# Fitting an antibody to a helical repeat protein

A tyrosine stands out from the first helix of our target, offering a broad aromatic ring to lean on and a hydroxyl group for hydrogen bonding. The target is a tetratricopeptide repeat protein from a Saprospiraceae bacterium, and the binder is an antibody Fv. Every structure and change in binding described here is a computational prediction, not an experimental observation.

Target sequence: MDRVALLTSYLEETPDDPFLHFALAQEYANQQKTEEAIKKYEYLLREHPDYVGTYYHAGQAYEQLDNAERAMEIYNLGINVALRLQDKHSASELEGVKMLLEEKL

Starting antibody: VH: QVQLQQSGAELVRPGTSVKVSCKASGYSFKYDLMQWIKQRPGQGLEWIGVIVPDLEETDYNANFKGKATLTADKSSSIVYMQLSSLTSDDSAVYFCARIILLTMDGLDYWGQGTTLTVSS VL: DVVMTQTPLSLPVSLGDQASISCSSSQSLDASDGSSYLHWYLQKPGQSPKLLIYKASNRASGVPDRFSGSGSGTYFTLKISRVEAEDLGVYFCSQSLGTRTTFGGGTKLEIK

The predicted pose of the binder on its target:
Amino acid sequence: MDRVALLTSYLEETPDDPFLHFALAQEYANQQKTEEAIKKYEYLLREHPDYVGTYYHAGQAYEQLDNAERAMEIYNLGINVALRLQDKHSASELEGVKMLLEEKL
Amino acid sequence: QVQLQQSGAELVRPGTSVKVSCKASGYSFKYDLMQWIKQRPGQGLEWIGVIVPDLEETDYNANFKGKATLTADKSSSIVYMQLSSLTSDDSAVYFCARIILLTMDGLDYWGQGTTLTVSS
Amino acid sequence: DVVMTQTPLSLPVSLGDQASISCSSSQSLDASDGSSYLHWYLQKPGQSPKLLIYKASNRASGVPDRFSGSGSGTYFTLKISRVEAEDLGVYFCSQSLGTRTTFGGGTKLEIK
């Protein structure tokens, strides 16, 4: 049985649930369907900008597609959100990957 | 209090069928991946299959296709495993155990086990 | 299906010893979320297995800090810093990379 199909069935009942969309995005990424994962991450960035988990993973997905400009933008947005929500762990994690990306440029 | 309560021990004859139950309580099992696992005496753990009770979607180990059938009654929070055409090889302890679809954090709750003895 | 291999099969110890158990997988258990989907369980005689460590290194609720997990990719280790009598039993690893679960063969931790 495919976890994407299962999660999609749950979304029929609660189509705006950010946790379901995030779990689905993560499963697409695990299946190496990076473009599908990005569509879900972009939905989350638009409709649930305070879902802090999105920023790290969306940025990583864009780095995988060699889109450093969008990855950097997403990391910066995520740092701002994490700091506003007083989530020091997420802010530190995002600052770390931002720094690694800067070193590659 | 999260609990998985299984039905009691079974002593049955070869060639018959048996149905084991697993009742979930203390939480919503909406997102459960309910696993069934076989353990023969002194041996390791063998995965039988999985049911998503809310959707009644199932998947099986190839070794148990045609042997095991998983069903659910989501209104009562019970899952069932039916074993058919029983032989002495089916004598074992059977566990239900859950993993949550949304996190996949391992089998965090297990039933107490149901001992099945198949004897002539 | 992902094949899980544990070593050793039996691990005799004295109380107070450090113990180390290994688990390997036929494919990487790492996921894009930065986690490794490898879990450890302890089964005491006559009991159901209980989750000890999830996602390689996270202790489950109520598990003492003498238990630690580590590893990534295809190789993982469970360590017990000072074995106590309550730690004796059979340890299993498992994977949850997809919906199909597979288990290692088990390691029996027992007194010398």

HC and LC mark the antibody's heavy and light chains, each numbered sequentially. Every variant is built on the reference, the best design so far, and compared with it.

## 1. What do HC K30W and HC E57I do?

Result: Predicted binding is reduced, and the starting design remains the reference.

In CDR-H1, HC K30 forms a salt bridge with target E13, rests against target Y10 and makes a backbone hydrogen bond to it. In CDR-H2, HC E57 lies against target L6. Tryptophan cannot supply the salt bridge, a plausible cost, but the variant has no reliable pose and either mutation could be responsible.

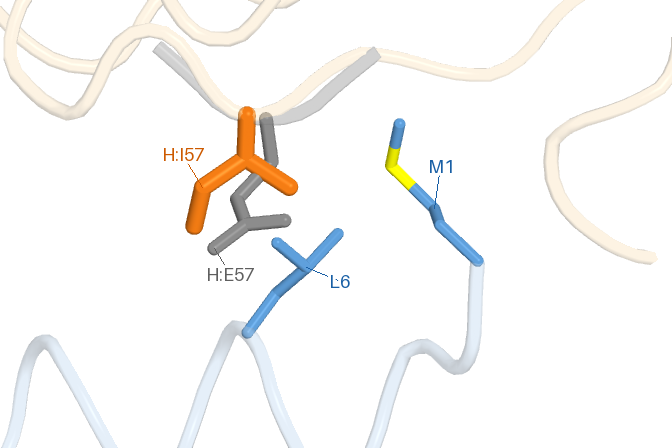
HC E57I is laid onto the reference pose beside target M1 and L6, with the old side chain gray, the new one orange and target residues blue. Throughout, dashed lines are the polar contacts of just the one model drawn; the text follows the consensus of the predictions, so the two can differ.

## 2. How do HC Y31W, HC L101M and LC D33I fare?

Result: The variant underperforms in silico and is set aside.

HC L101, in CDR-H3, nestles among target R3, L6, L7 and Y10, with a backbone hydrogen bond to R3. HC Y31 also meets target Y10, while LC D33 skims target Q26, N30 and H57. The new contacts are uncertain, though a larger ring and a more flexible methionine may disturb the fit around the target's tyrosine.

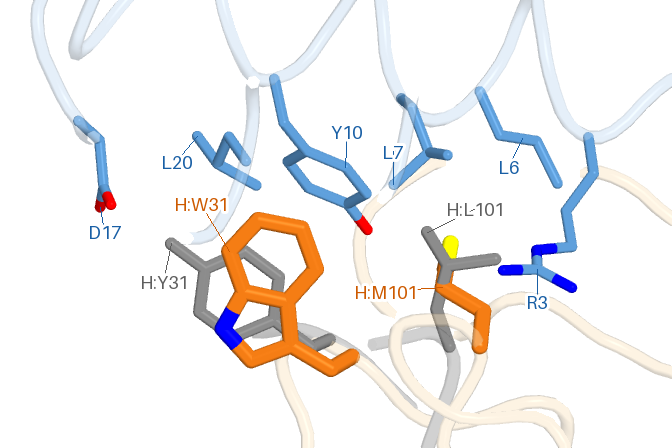
HC L101M and HC Y31W are shown with target R3, L6, L7, Y10, D17 and L20.

## 3. What happens with HC D59K and HC L101F?

Result: The pair reduces predicted binding, so neither mutation is kept.

HC D59 hydrogen bonds to the backbone of target M1, and lysine reverses its charge right beside the target's amino terminus. Phenylalanine keeps HC 101 hydrophobic but brings a rigid ring to the space between target R3 and Y10. Either could interfere, and there is no dependable pose to decide between them.

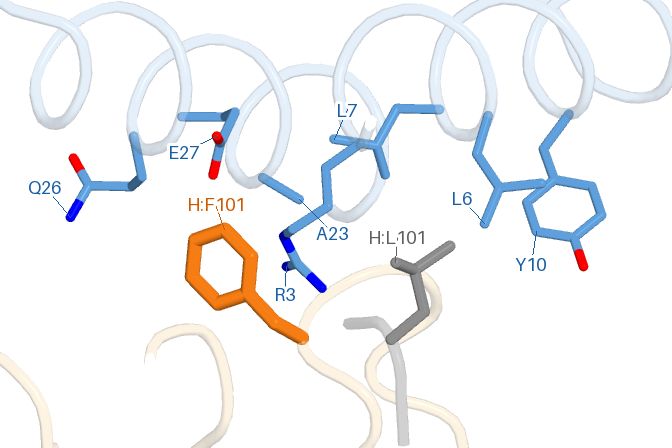
HC L101F appears with target R3, L6, L7, Y10, A23, Q26 and E27.

## 4. What comes of HC D54G and LC S32A?

Result: Predicted binding is improved, and this variant becomes the reference.

HC D54 rests on target Y10 but holds its negative charge close to target E13. Glycine removes that charge and only grazes the ring, which HC V52 now contacts. In CDR-L1, LC A32 keeps the serine's contact with target A29 and backbone hydrogen bond to target N30. Relief of charge repulsion is a reasonable explanation, although the mutations are not tested separately.

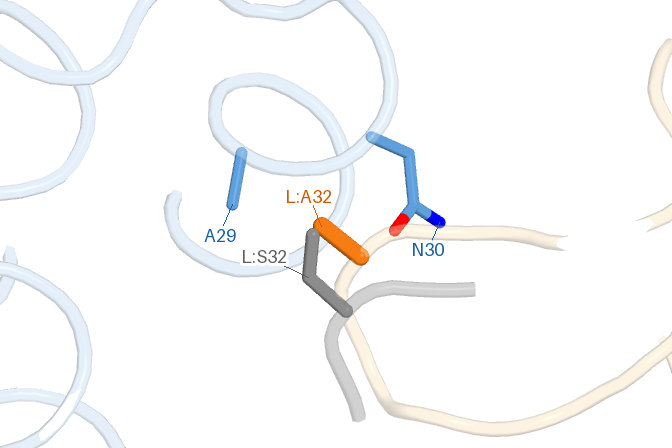
LC S32A is shown beside target A29 and N30.

## 5. What is the effect of HC L102E and LC T99D?

Result: Predicted binding is sharply reduced, and the reference stands.

HC L102 sits against target F19 and L20 and makes a backbone hydrogen bond to target R3. LC T99, in CDR-L3, touches target M1 and hydrogen bonds to its backbone. Both mutations bring carboxylates to greasy neighbours, where shedding water would probably be costly. That remains an inference, since the variant cannot be placed with confidence.

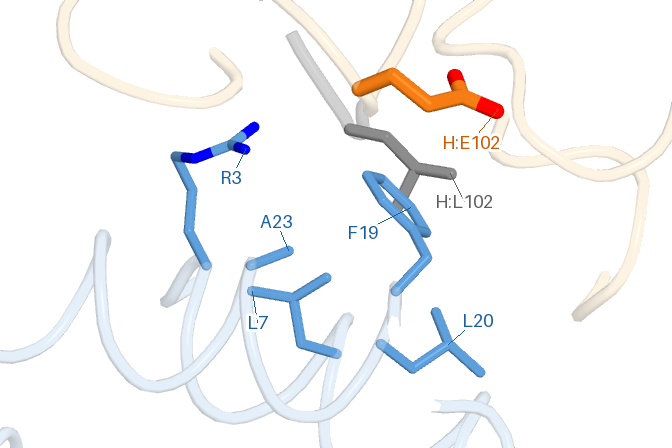
HC L102E is drawn with target R3, L7, F19, L20 and A23.

## 6. How does the design respond to HC L55M and HC E57P?

Result: It underperforms by a wide margin in silico, and both mutations are dropped.

HC L55 lies along target L6, S9 and Y10, while HC E57 reaches target M1 and L6. Methionine lacks leucine's branched shape, and proline restricts the backbone and removes its amide hydrogen. CDR-H2 may be distorted, but no trustworthy pose is available to show it.

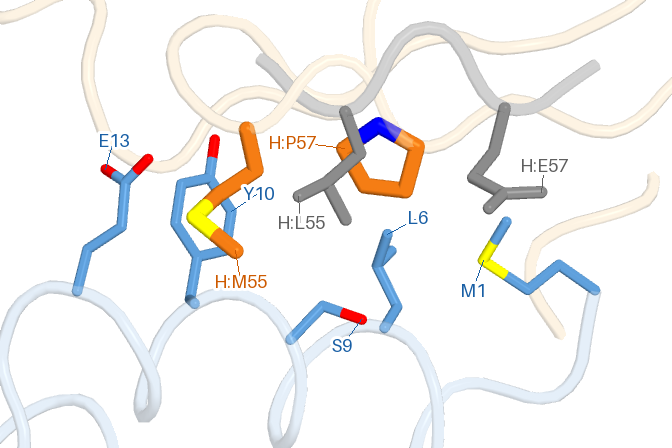
HC L55M and HC E57P appear with target M1, L6, S9, Y10 and E13.

## 7. What follows from HC L33I and LC Y37W?

Result: Predicted binding is reduced, leaving the reference in place.

Where LC Y37 only brushes target N30, tryptophan hydrogen bonds to it and presses against both N30 and R3. LC A32 also settles against target N30. However, HC 33 gives up its faint contact with target L6, and HC E57 leaves that residue too. The hydrogen bonds from HC D59 to target M1 and from HC L101 to target R3 disappear. Local gains seem to be outweighed by losses across the heavy chain.

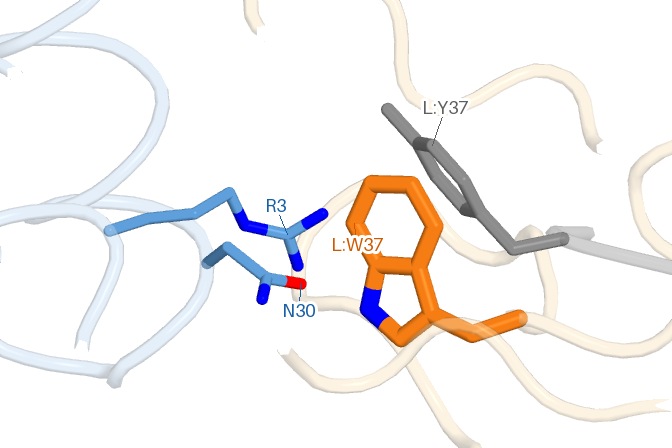
LC Y37W is shown with target R3 and N30.

## 8. What do HC E57Y, HC L101F, LC A32M and LC T99N do together?

Result: They greatly reduce predicted binding, and none is carried forward.

In the reference, HC E57 and LC T99 contact target M1, HC L101 lies on the first helix, and LC A32 meets target A29 and N30. Adding bulk across so much of the site could crowd it. Without a credible pose, the loss cannot be assigned to any one mutation.

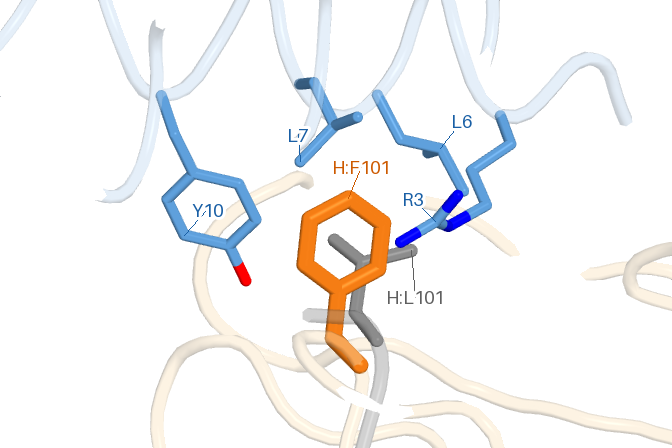
HC L101F is laid onto the reference pose among target R3, L6, L7 and Y10.

## 9. How do HC V52A and LC T99V fare?

Result: The variant outperforms the reference in silico and replaces it.

Valine is about the size of threonine but has a methyl in place of the hydroxyl. LC V99 stays against target M1 while losing the hydrogen bond to its backbone. HC V52 contacts target M1, L6 and Y10, whereas alanine only skims L6 and Y10. HC D59 now rests on target M1 as HC E57 leaves it. The methionine may prefer a nonpolar partner at LC 99, but the contacts do not clearly explain the gain.

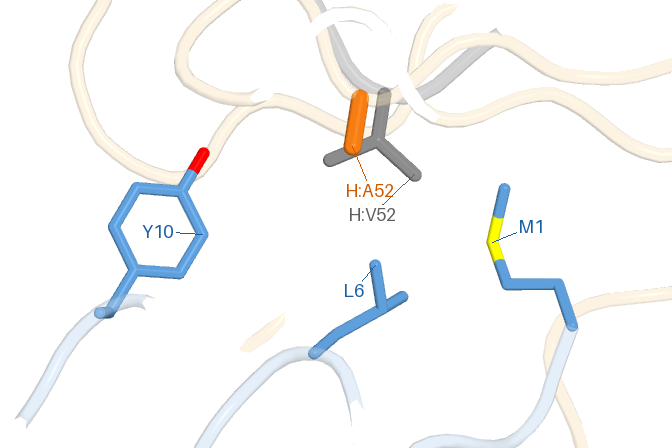
HC V52A is drawn with target M1, L6 and Y10.

## 10. What happens with HC L55W, HC D59I and LC L97N?

Result: Predicted binding is strongly reduced, so the reference holds.

Tryptophan needs much more room than HC L55 occupies along target L6, S9 and Y10. Isoleucine cannot reproduce the hydrogen bond from HC D59 to target M1, and LC L97 has only a glancing contact with target E27 to lose. Disruption around CDR-H2 is plausible, though the variant's placement is unresolved.

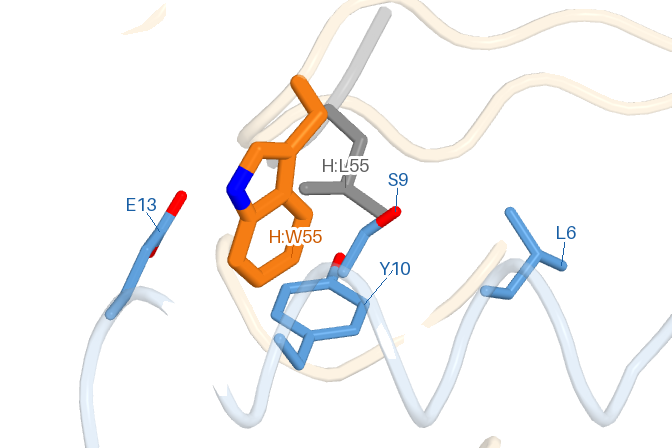
HC L55W is laid onto the reference pose beside target L6, S9, Y10 and E13.

## 11. What is the effect of HC D59E and LC V99I?

Result: Predicted binding is essentially unchanged, and the reference is retained.

Isoleucine extends the reach of LC 99 from target M1 to R3 and L6 as well, and HC E57 regains contact with target M1. Meanwhile, the longer glutamate at HC 59 loses the hydrogen bond to that methionine and hardly touches it. The gains and losses may cancel.

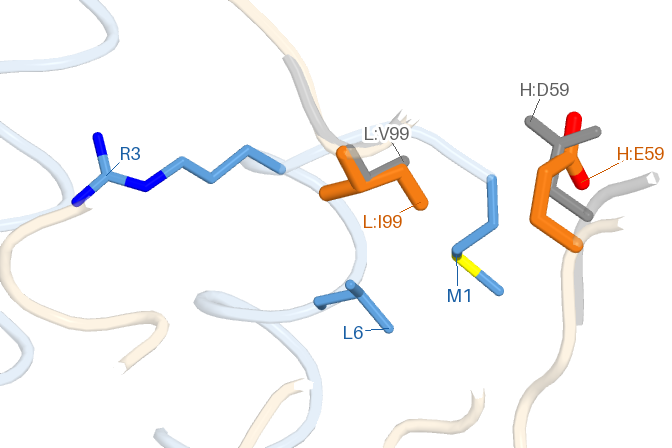
LC V99I and HC D59E appear with target M1, R3 and L6.

## 12. What comes of HC L102V and HC M104Q?

Result: This pair underperforms in silico and is not kept.

With valine, HC 102 contacts target F19 and A23 instead of L20, and its backbone hydrogen bond to target R3 is gone. Glutamine at HC 104 stays against that arginine and adds a hydrogen bond, but HC D59 loses its bond to target M1. The new polar contact apparently does not make up for the altered fit.

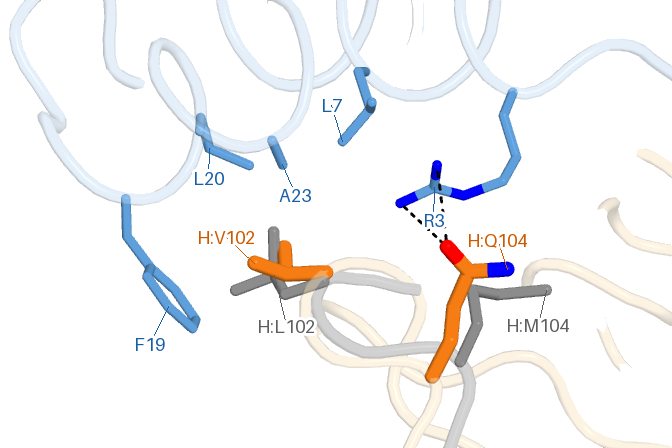
HC L102V and HC M104Q are shown with target R3, L7, F19, L20 and A23.

## 13. What follows from HC S28T, HC E57K and LC A31G?

Result: Predicted binding is improved, and all three mutations enter the reference.

The contacts offer little explanation. Before and after, HC 28 has no stable target contact, HC 57 lies against target L6, and LC 31 grazes target N30. The target is acidic overall, so exchanging glutamate for lysine may help through longer-range attraction, but that effect is not isolated.

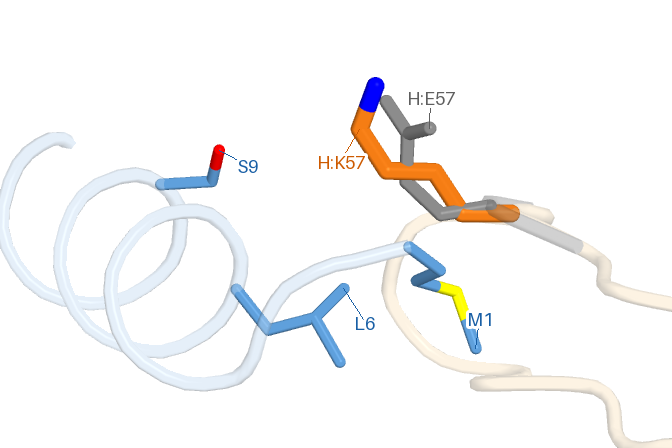
HC E57K is drawn beside target M1, L6 and S9.

## 14. What do HC L55R, HC T58L, HC L101F and LC L97F do together?

Result: Predicted binding is reduced, and the reference stays.

Arginine at HC 55 gains a salt bridge with target E12 and a hydrogen bond to the backbone of target S9, but loses leucine's contact with target L6. HC F101 keeps the backbone hydrogen bond to target R3 yet no longer nestles against that residue. HC 58 still only skims target M1, which HC K57 now contacts, and LC 97 shifts its light touch from target E27 to N30. The leucines' close fit may matter more than the added polar bonds, for which water competes.

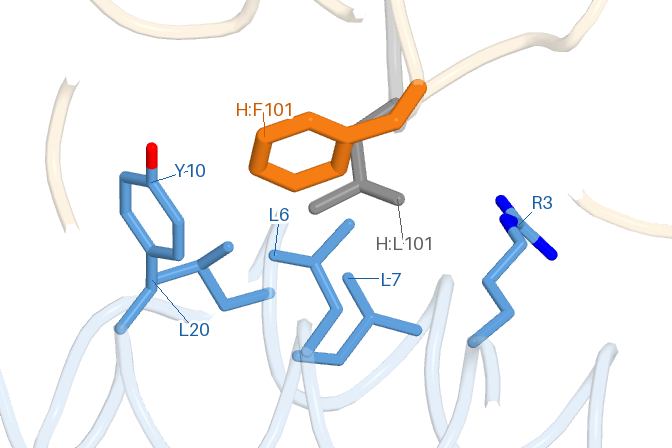
HC L101F appears with target R3, L6, L7, Y10 and L20.

## 15. How do HC I100N, HC L107M, LC S35N and LC S36I fare?

Result: The variant outperforms in silico and becomes the reference.

None of these positions holds a steady target contact before or after mutation. Elsewhere, LC D33 gains contact with target Q26 and a backbone hydrogen bond to target N30. HC K30 settles against target Y10, while HC L102 leaves target F19. The mutations may act indirectly by reshaping CDR-H3 and CDR-L1, though their individual roles are unknown.

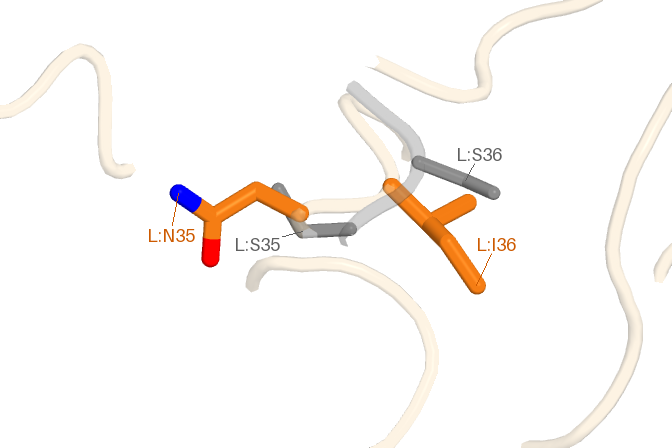
LC S35N and LC S36I are shown, with no target residue close enough to draw.

## The best design

Variant 15 is the overall best. It carries HC S28T, V52A, D54G, E57K, I100N and L107M, together with LC A31G, S32A, S35N, S36I and T99V. Its predicted binding is greatly improved over the start, and confidence in the modelled interface is moderate.

Final antibody: VH: QVQLQQSGAELVRPGTSVKVSCKASGYTFKYDLMQWIKQRPGQGLEWIGVIAPGLEKTDYNANFKGKATLTADKSSSIVYMQLSSLTSDDSAVYFCARINLLTMDGMDYWGQGTTLTVSS VL: DVVMTQTPLSLPVSLGDQASISCSSSQSLDGADGNIYLHWYLQKPGQSPKLLIYKASNRASGVPDRFSGSGSGTYFTLKISRVEAEDLGVYFCSQSLGVRTTFGGGTKLEIK

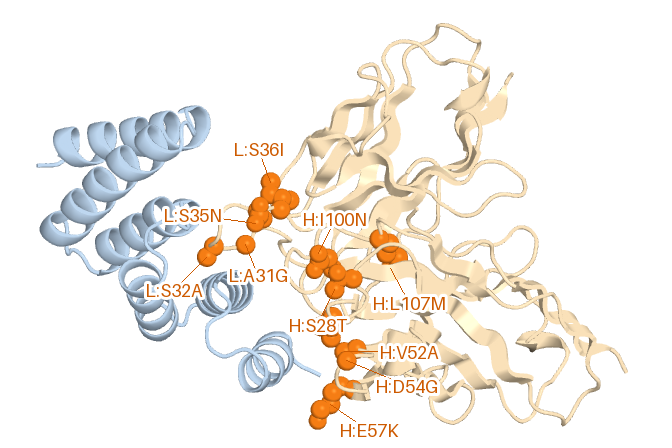
The whole final complex shows the target in pale blue and the antibody in pale orange, with side chains that differ from the start as orange spheres.

## What this target wants from a binder

The predictions favor a close hydrophobic fit along the target's first helix. Leucine suits HC 101, against target R3, L6, L7 and Y10, and HC 55, against target L6, S9 and Y10. It also suits HC 102, beside target L20. Every variant replacing one of these leucines underperforms, although always in company with other mutations.

Around that core, the favored design holds target R3 with backbone hydrogen bonds from HC L101 and HC L102, with HC M104 alongside. Aromatic HC Y31 meets target Y10 and L20, and positively charged HC K30 pairs with target E13. Target M1 is surrounded by HC V50, K57 and D59 and by LC 99, where a branched nonpolar side chain fits well. At the other edge, small LC A32 and polar LC D33 hydrogen bond to target N30.

The predictions also lean toward small residues at HC 52 and 54, and away from negative charge at HC 54 and 57. They argue against carboxylates at HC 102 and LC 99, large rings at HC 55 and 101, and proline at HC 57, with the caution that none is tested alone. Added contacts do not pay off here when the core fit slips, whereas loop positions that never touch the target are worth exploring.